# Side-chain replacements in a minibinder against an enoyl-CoA hydratase/isomerase

The starting design is an 84-residue minibinder with an N-terminal loop and three helices. Its target is an enoyl-CoA hydratase/isomerase family protein from Neoheterodontei.

Target sequence: MDFVGLSVRLTDEDVAVVTMCNGDNTFTLDYVRTWNQALDFIDTHPKIVGIITTGEGRSFSTGLDVDWLKAQTAQALDEYHEALHKLYKRILAIGITTVAAVNGHAIAEGAFIALVHDFRLMREDRGWVQWPEVHMKLPFTKTMVDIFKLKVPCVISQREALVFGKRLDAKRGVALGIIDRAVPAPSLMSEALVTLQKARGNMKLDRHFFGVMKEDLYTNYIRRESSAAKL

Starting design: QGFWTRETKYEQEEIVLLSLAHAGFVWVYDELRDTGELTDWDELIAAAEAKQAELTALVDELMAKIRRGEITADEAWAEVKRRM

Folding the sequences together gives this model.
């Protein structure tokens, strides 16, 4: 199935391979919508047992499209962030095992897309993971901080990645507990498939209830503030 | 109100220029690694940090000129692109 700058292909093992194929896979509001179309397609295919996300070109995703950003009002950027947070939460809590196969740079939004997958494998010979927002005088939203702390609870790793905006290749990403495994580039996709198989083992998990488990673990943690604000 | 509209202390033009600067150099150092010209990670990162500091200083200078009305945001954008 082909979408604008994104494709979904099923393997013989009923794994959906989501391929970002839009140059450096930069994010705009339209690209968030494209991602949701791909996830809608996956939702209508109950036989899918795994998702592997990767980039076709030199990047996984370099984050926000800067030319697009330049043209936006503050109100349009608020709409974008709201849509983006919903997408992050959707991937985070999807009732299917997910692996980000990080084929190159994963920056800002691209790094968060990778982070919200269950697992992250990264090629060892090219690219880095980075949250560079401090260098751009761009603060993180509460939702972004909550997601990062949920997935990377080590305060040293939070400091290096978010406070100092460090560039992390695969090896350094593993050392900080951000990347699960550094792998040779030719093995990236096969190791992603092995990771899916090992995570499930022989378990027969219902997709609906698997999603309920993820939602309870992740959604309750993120949504606590809005429930408390209802006074 | 959302994040951008509520946080009016953030100068959108400055964020845009700094974002452009960061996007502009990310590939230079990746290409130097691919060609073998810079293979040591510490040297590559030091070079990236030095270039980032140079472009940040440029953006600080350009923002000062914008605030004084000496140039437009579009002119500043073009200058960052030239330095990339």
């Amino acid at each position: 199935m082909d979408f604008v700058g994104l494709s979904v292909r099923l393997t013989d093992e009923d794994v959906a391979v989501v391929t970002m194929c839009n140059g450096d896979n930069t994010f705009t509001l339209d690209y968030v919508r494209t991602w949701n179309q791909a996830l809608d397609f996956i939702d209508t295919h109950p036989k899918i047992v795994g998702i592997i996300t990767t980039g076709e070109g030199r990047s996984f995703s370099t984050g926000l499209d800067v030319d697009w950003l330049k043209a936006q009002t503050a109100q349009a950027l608020d709409e974008y962030h709201e849509a983006l947070h919903k997408l992050y939460k959707r991937i985070l809590a999807i009732g299917i095992t997910t692996v980000a196969a990080v084929n190159g740079h994963a920056i800002a939004e691209g790094a968060f897309i990778a982070l919200v997958h269950d697992f992250r494998l990264m090629r060892e010979d090219r690219g880095w993971v980075q949250w560079p927002e401090v260098h751009m005088k761009l603060p993180f939203t509460k939702t972004m901080v909550d997601i990062f702390k949920l997935k990377v609870p080590c305060v040293i790793s939070q400091r290096e990645a978010l406070v100092f905006g460090k560039r992390l290749d695969a090896k350094r990403g593993v050392a900080l507990g951000i990347i699960d495994r550094a792998v040779p580039a030719p093995s990236l996709m096969s190791e992603a498939l092995v990771t899916l198989q090992k995570a499930r083992g022989n378990m027969k998990l219902d997709r609906h209830f698997f999603g309920v488990m993820k939602e309870d673990l992740y959604t309750n943690y993120i949504r606590r503030e809005s429930s408390a604000a209802k006074l | 109100q959302g994040f951008w509209t509520r946080e009016t202390k953030y100068e959108q033009e400055e964020i845009v220029l700094l974002s452009l600067a960061h996007a502009g150099f990310v590939w230079v150092y990746d290409e130097l690694r691919d060609t073998g010209e810079l293979t040591d990670w510490d040297e590559l990162i030091a070079a990236a940090e030095a270039k980032q500091a140079e472009l940040t200083a440029l953006v600080d200078e350009l923002m000062a000129k914008i605030r004084r009305g000496e140039i437009t945001a579009d002119e500043a954008w073009a200058e960052v692109k030239r330095r990339m």

Every structure and effect described here comes from a computational model, and binding has not been measured.

The binder's loop lays Phe3, Trp4 and Thr5 against a target helix, hydrogen bonding to Asp78 there. Its first helix runs past the target's nonpolar Val66, Leu69, Met136 and Leu138 toward a more polar region around His105 and Arg126. The second helix faces target Trp128 and Arg167, while the third brings binder Asp74 and Trp77 up to target Lys70. Each mutant is compared with the working design, the best sequence up to that point.

Mutant 1. Glu7→Phe replaces a binder loop residue that has no lasting contact with the target. The change is predicted to boost binding, and this mutant becomes the working design. Phe7 lies against target Leu138 and Pro139. Elsewhere, binder Tyr29 gains a hydrogen bond to the backbone of target Gly127, and binder Leu20 leaves target Val66. The likely benefit is that an aromatic ring covers a nonpolar patch to which a carboxylate is poorly suited.

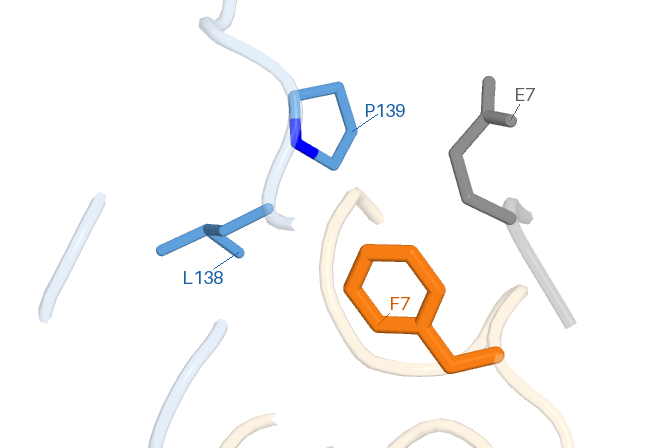
Glu7→Phe beside target Leu138 and Pro139, with the old binder laid onto the new pose, the old side chain gray, the new one orange and target residues blue. Each close-up shows one of several predicted models, with close polar atoms joined by dashes; the text follows the consensus of the predictions, so the two can differ.

Mutant 2. Arg33→Met removes a positive side chain that rests against another, target Arg126. The mutant ranks about level with the working design and is not kept. Met33 still touches Arg126, now without the pairing of like charges. That repulsion may cost little, perhaps because water screens it.

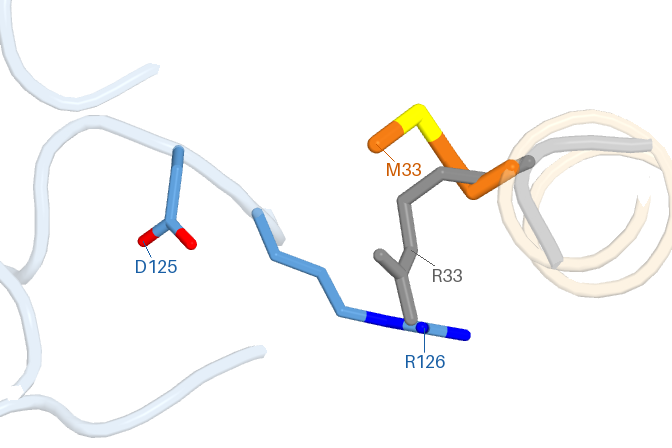
Arg33→Met with target Asp125 and Arg126.

Mutant 3. His22→Asn shortens a first-helix residue that nestles among target Ile107, Pro132 and Met136 and hydrogen bonds to Gln130. Predicted binding hardly changes, so His22 stays. Of these partners, asparagine retains only Met136, while binder Leu20 returns to target Val66. The contacts do not explain why the losses matter so little.

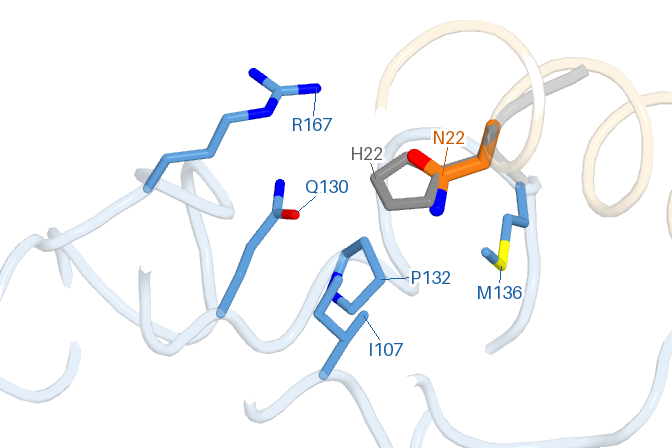
His22→Asn among target Ile107, Gln130, Pro132 and Met136.

Mutant 4. Trp4→Phe alters the loop residue that contacts target Leu69, Ala74, Leu77, Asp78, His81 and Leu138, with a hydrogen bond to His81. The rank is essentially the same, and Trp4 is retained. Phenylalanine gives up that bond and the Leu69 contact but keeps the other neighbours, along with a backbone hydrogen bond to target Asp78. A smaller ring seems able to cover much the same surface.

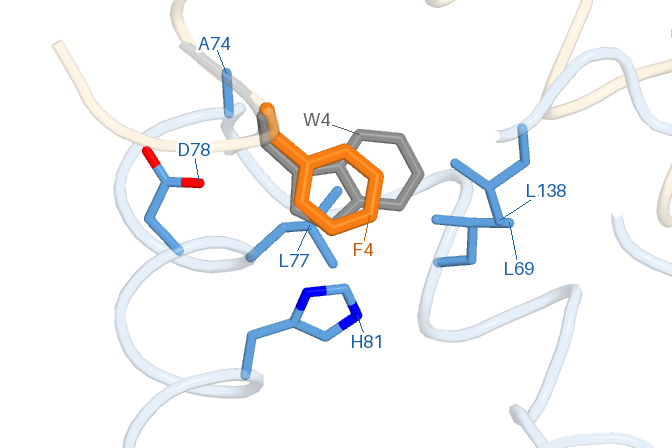
Trp4→Phe with target Leu69, Ala74, Leu77, Asp78, His81 and Leu138.

Mutant 5. Trp4→Lys + Gln52→Trp puts a charge at the same loop position and replaces a second-helix glutamine that hydrogen bonds to target Arg167. The pair ranks neither clearly higher nor lower and is set aside. Lys4 reaches only target Ala74, and binder Thr5 loses part of its hold on the target helix. Trp52 trades the Arg167 bond for contact with target His135. A gain there could offset a loss in the loop, but the two effects cannot be separated.

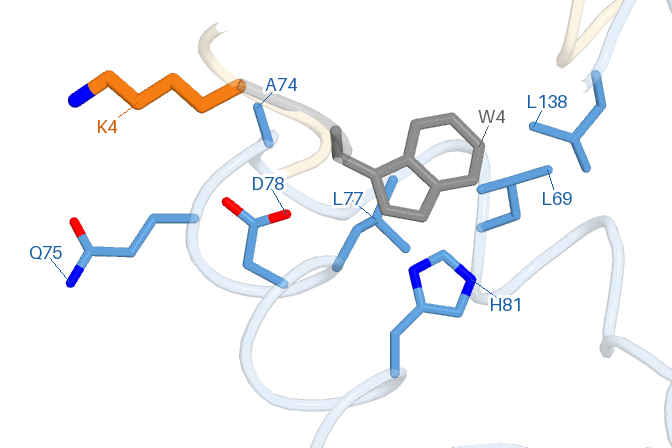
Trp4→Lys with target residues including Ala74, Leu77, Asp78 and His81.

Mutant 6. Tyr29→Val + Asp30→Trp changes two neighbours on the first helix. The tyrosine lies against target His105 and Trp128 and bonds to the Gly127 backbone; the aspartate forms salt bridges with target Arg58 and Arg126 and a hydrogen bond with His105. Little effect on binding is predicted, and neither replacement is adopted. Val29 has no stable partner, whereas Trp30 spreads over target Arg126, Gly127 and Trp128. Surface buried by the indole may make up for the lost polar interactions.

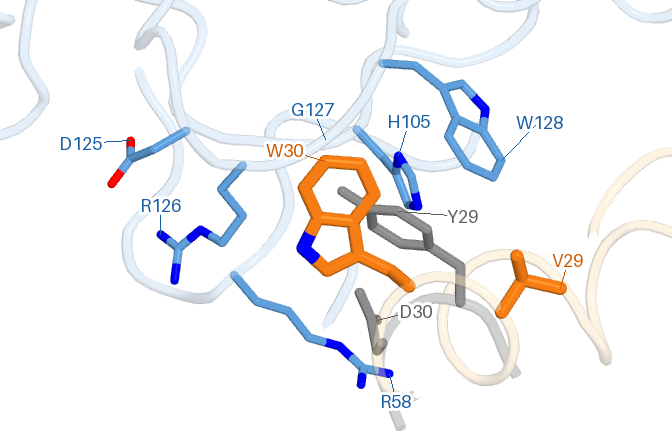
Tyr29→Val + Asp30→Trp near target Arg58, His105, Arg126, Gly127 and Trp128.

Mutant 7. Phe25→Trp enlarges a binder ring that sits against target Trp128 and Arg167. With the rank all but unchanged, the working design stands. Trp25 meets the same two residues, and binder His22 loses touch with target Ile107. The extra bulk finds no new partner, which probably explains why it adds nothing.

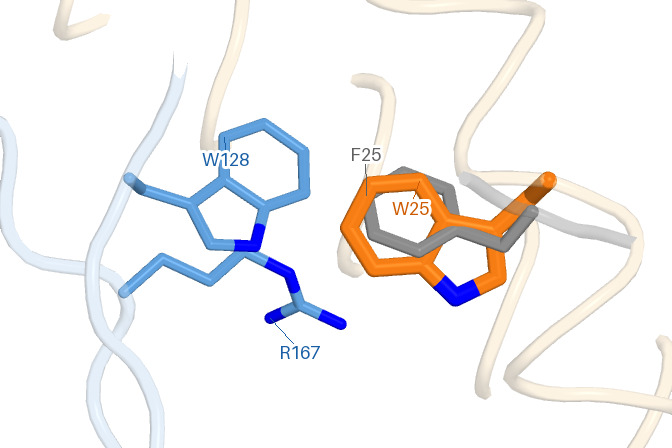
Phe25→Trp beside target Trp128 and Arg167.

Mutant 8. Gln12→Val + Glu14→Asp replaces a glutamine touching target Ala74 and a glutamate paired with target Lys137. This mutant ranks alongside the working design and goes no further. Val12 makes no persistent contact, but Asp14 preserves the salt bridge. The flexible lysine can apparently accommodate an acid of either length.

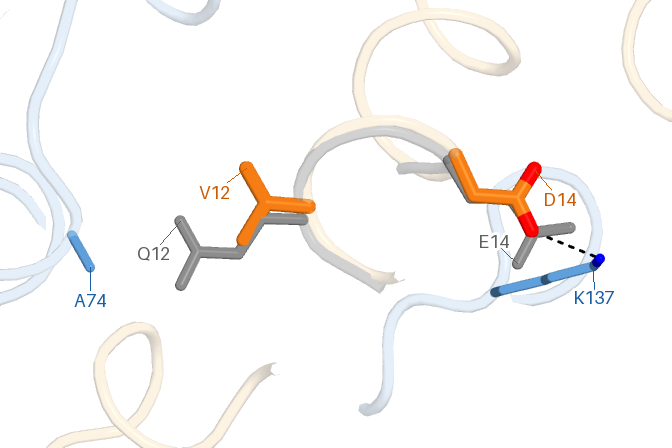
Gln12→Val + Glu14→Asp with target Ala74 and Lys137.

Mutant 9. Asp34→Thr + Glu49→Asp involves two binder acids, the first salt-bridged to target Arg126 and the second only grazing target Arg167. Modelled binding stays about the same, and both original residues remain. Thr34 has no steady partner, while Asp49 forms a salt bridge with Arg167. Binder Phe25 also leaves target Trp128 and Arg167, and binder Trp27 settles against target Arg58 and Thr62. These exchanges plausibly cancel.

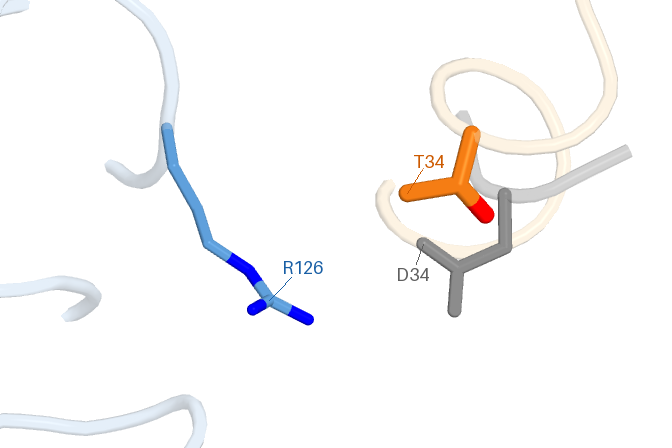
Asp34→Thr beside target Arg126.

Mutant 10. Leu20→Ile + Trp27→Gln changes two residues at the margin of the interface: the leucine brushes target Val66, and the tryptophan just reaches target Asp24 and Arg58. The result is a near tie, so the pair is dropped. Ile20 touches Val66 just as lightly, and Gln27 has no lasting contact. Neither original side chain appears to contribute much.

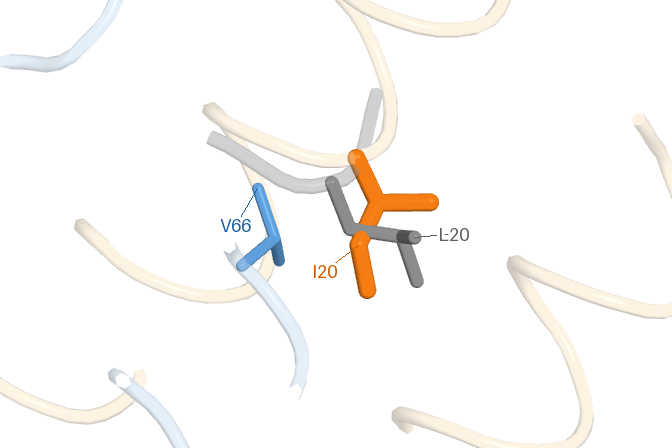
Leu20→Ile beside target Val66.

Mutant 11. Phe25→Ser + Trp27→Asp removes two aromatic rings from the first helix, one resting on target Trp128 and Arg167, the other skimming target Asp24 and Arg58. The mutant ranks higher, and both replacements join Phe7 in the working design. Ser25 hydrogen bonds to Arg167, Asp27 has no stable partner, and binder His22 draws against target Gln130. A small hydroxyl may suit the arginine better than a ring, or the added negative charge may complement the nearby target arginines from a distance. Neither replacement is tested alone, so the credit belongs to the pair.

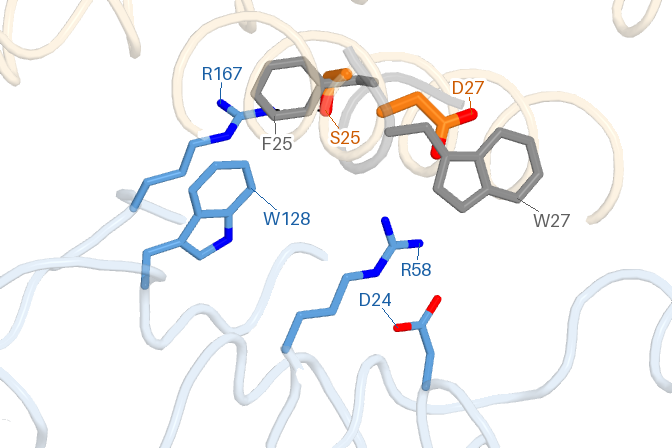
Phe25→Ser + Trp27→Asp with target Asp24, Arg58, Trp128 and Arg167.

Mutant 12. His22→Met replaces the ring that now contacts target Ile107, Gln130, Pro132 and Met136 and hydrogen bonds to Gln130. No appreciable shift in rank follows, and histidine is kept. Methionine touches the same residues without the hydrogen bond. Together with the asparagine mutant, this suggests that the bond is dispensable and the site accepts varied side chains.

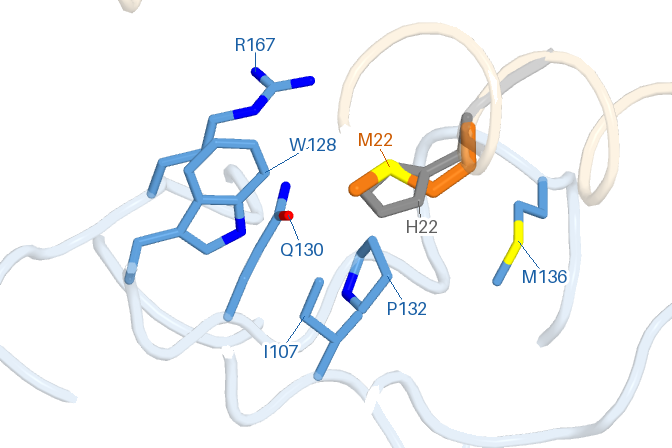
His22→Met among target Ile107, Gln130, Pro132 and Met136.

Mutant 13. Glu49→Asp, this time alone, shortens the binder acid that lightly touches target Arg167. The replacement is predicted to leave binding much as it is and is not carried forward. Asp49 again forms a salt bridge with Arg167, and binder Asp42 gains one with target Arg172. Such ion pairs may do little more than repay the cost of stripping water from their charges.

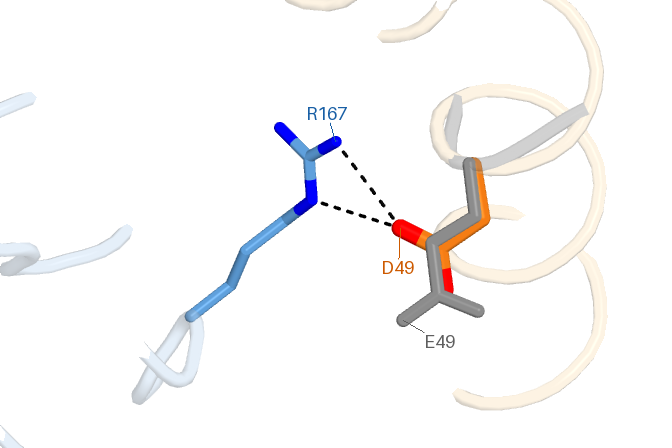
Glu49→Asp beside target Arg167.

Mutant 14. Trp41→Val shrinks a second-helix residue that spans target Trp128, Arg167, Leu168, Asp169 and Arg172. The two designs rank about equally, and Trp41 stays. Val41 reaches only Asp169, but binder Ala48 now meets target Trp128 and binder Glu49 rests on Arg167. The helix may settle in a way that compensates for the missing ring.

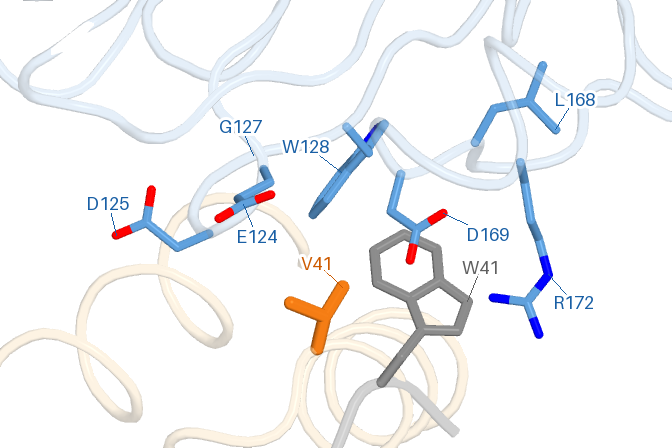
Trp41→Val with target residues including Trp128, Leu168, Asp169 and Arg172.

Mutant 15. Leu20→Met puts an unbranched chain in place of a leucine that now lies against target Val66. Predicted binding is practically unaltered, and leucine remains. Met20 makes only glancing contact with Val66. As with isoleucine, the likely reason is that this contact is peripheral: it comes and goes across the series.

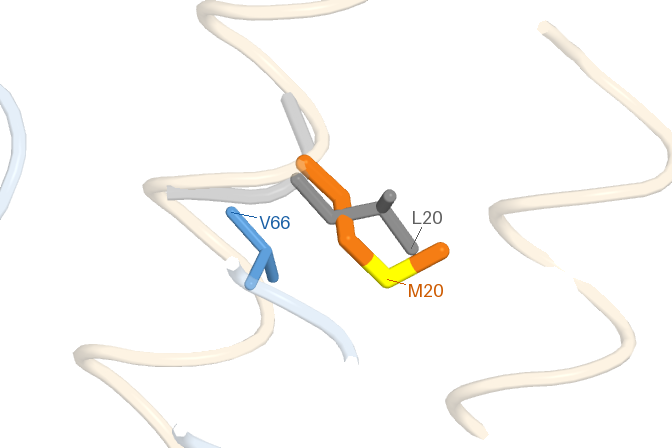
Leu20→Met beside target Val66.

The best design overall is mutant 11, which carries Glu7→Phe + Phe25→Ser + Trp27→Asp. It ranks far higher than the starting design, and its interface is predicted with confidence.

Final design: QGFWTRFTKYEQEEIVLLSLAHAGSVDVYDELRDTGELTDWDELIAAAEAKQAELTALVDELMAKIRRGEITADEAWAEVKRRM

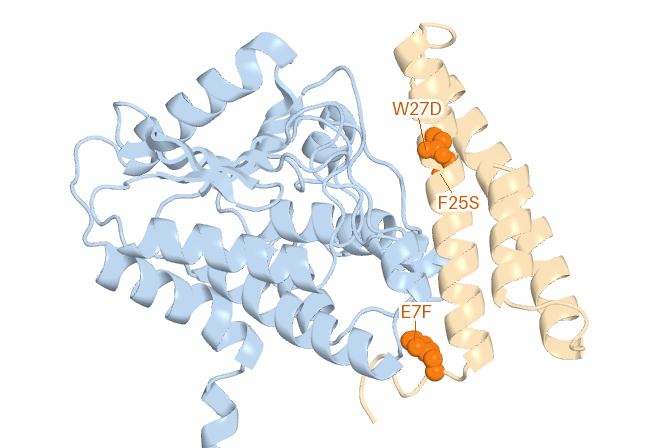
The whole final complex, with the target pale blue, the binder pale orange and the side chains that differ from the start as orange spheres.

Against this target, the predictions favor a binder that covers the nonpolar patch at target Leu138 and Pro139. The clearest evidence is the preference for phenylalanine over glutamate at binder position 7. Binder Phe3, Trp4 and Ile15 share that surface, while Val16, Leu18 and Trp77 extend the nonpolar contact. Farther along the first helix, the predictions favor a small hydrogen-bonding residue at position 25, facing target Arg167, together with an acid at 27.

Polar contacts complete the modelled interface. The binder's loop bonds to target Asp78, and binder acids meet the target's basic residues: Glu14 with Lys137, Asp30 with Arg58 and Arg126, Asp34 with Arg126, and Asp74 with Lys70. None is shown to be essential, and even the well-connected binder positions 4, 22, 29, 30 and 41 tolerate the replacements tried.

The features to avoid, on these predictions, are an acid at binder position 7 and a pair of bulky aromatics at 25 and 27. Extra salt bridges from the second helix and a different nonpolar residue at position 20 bring no predicted gain.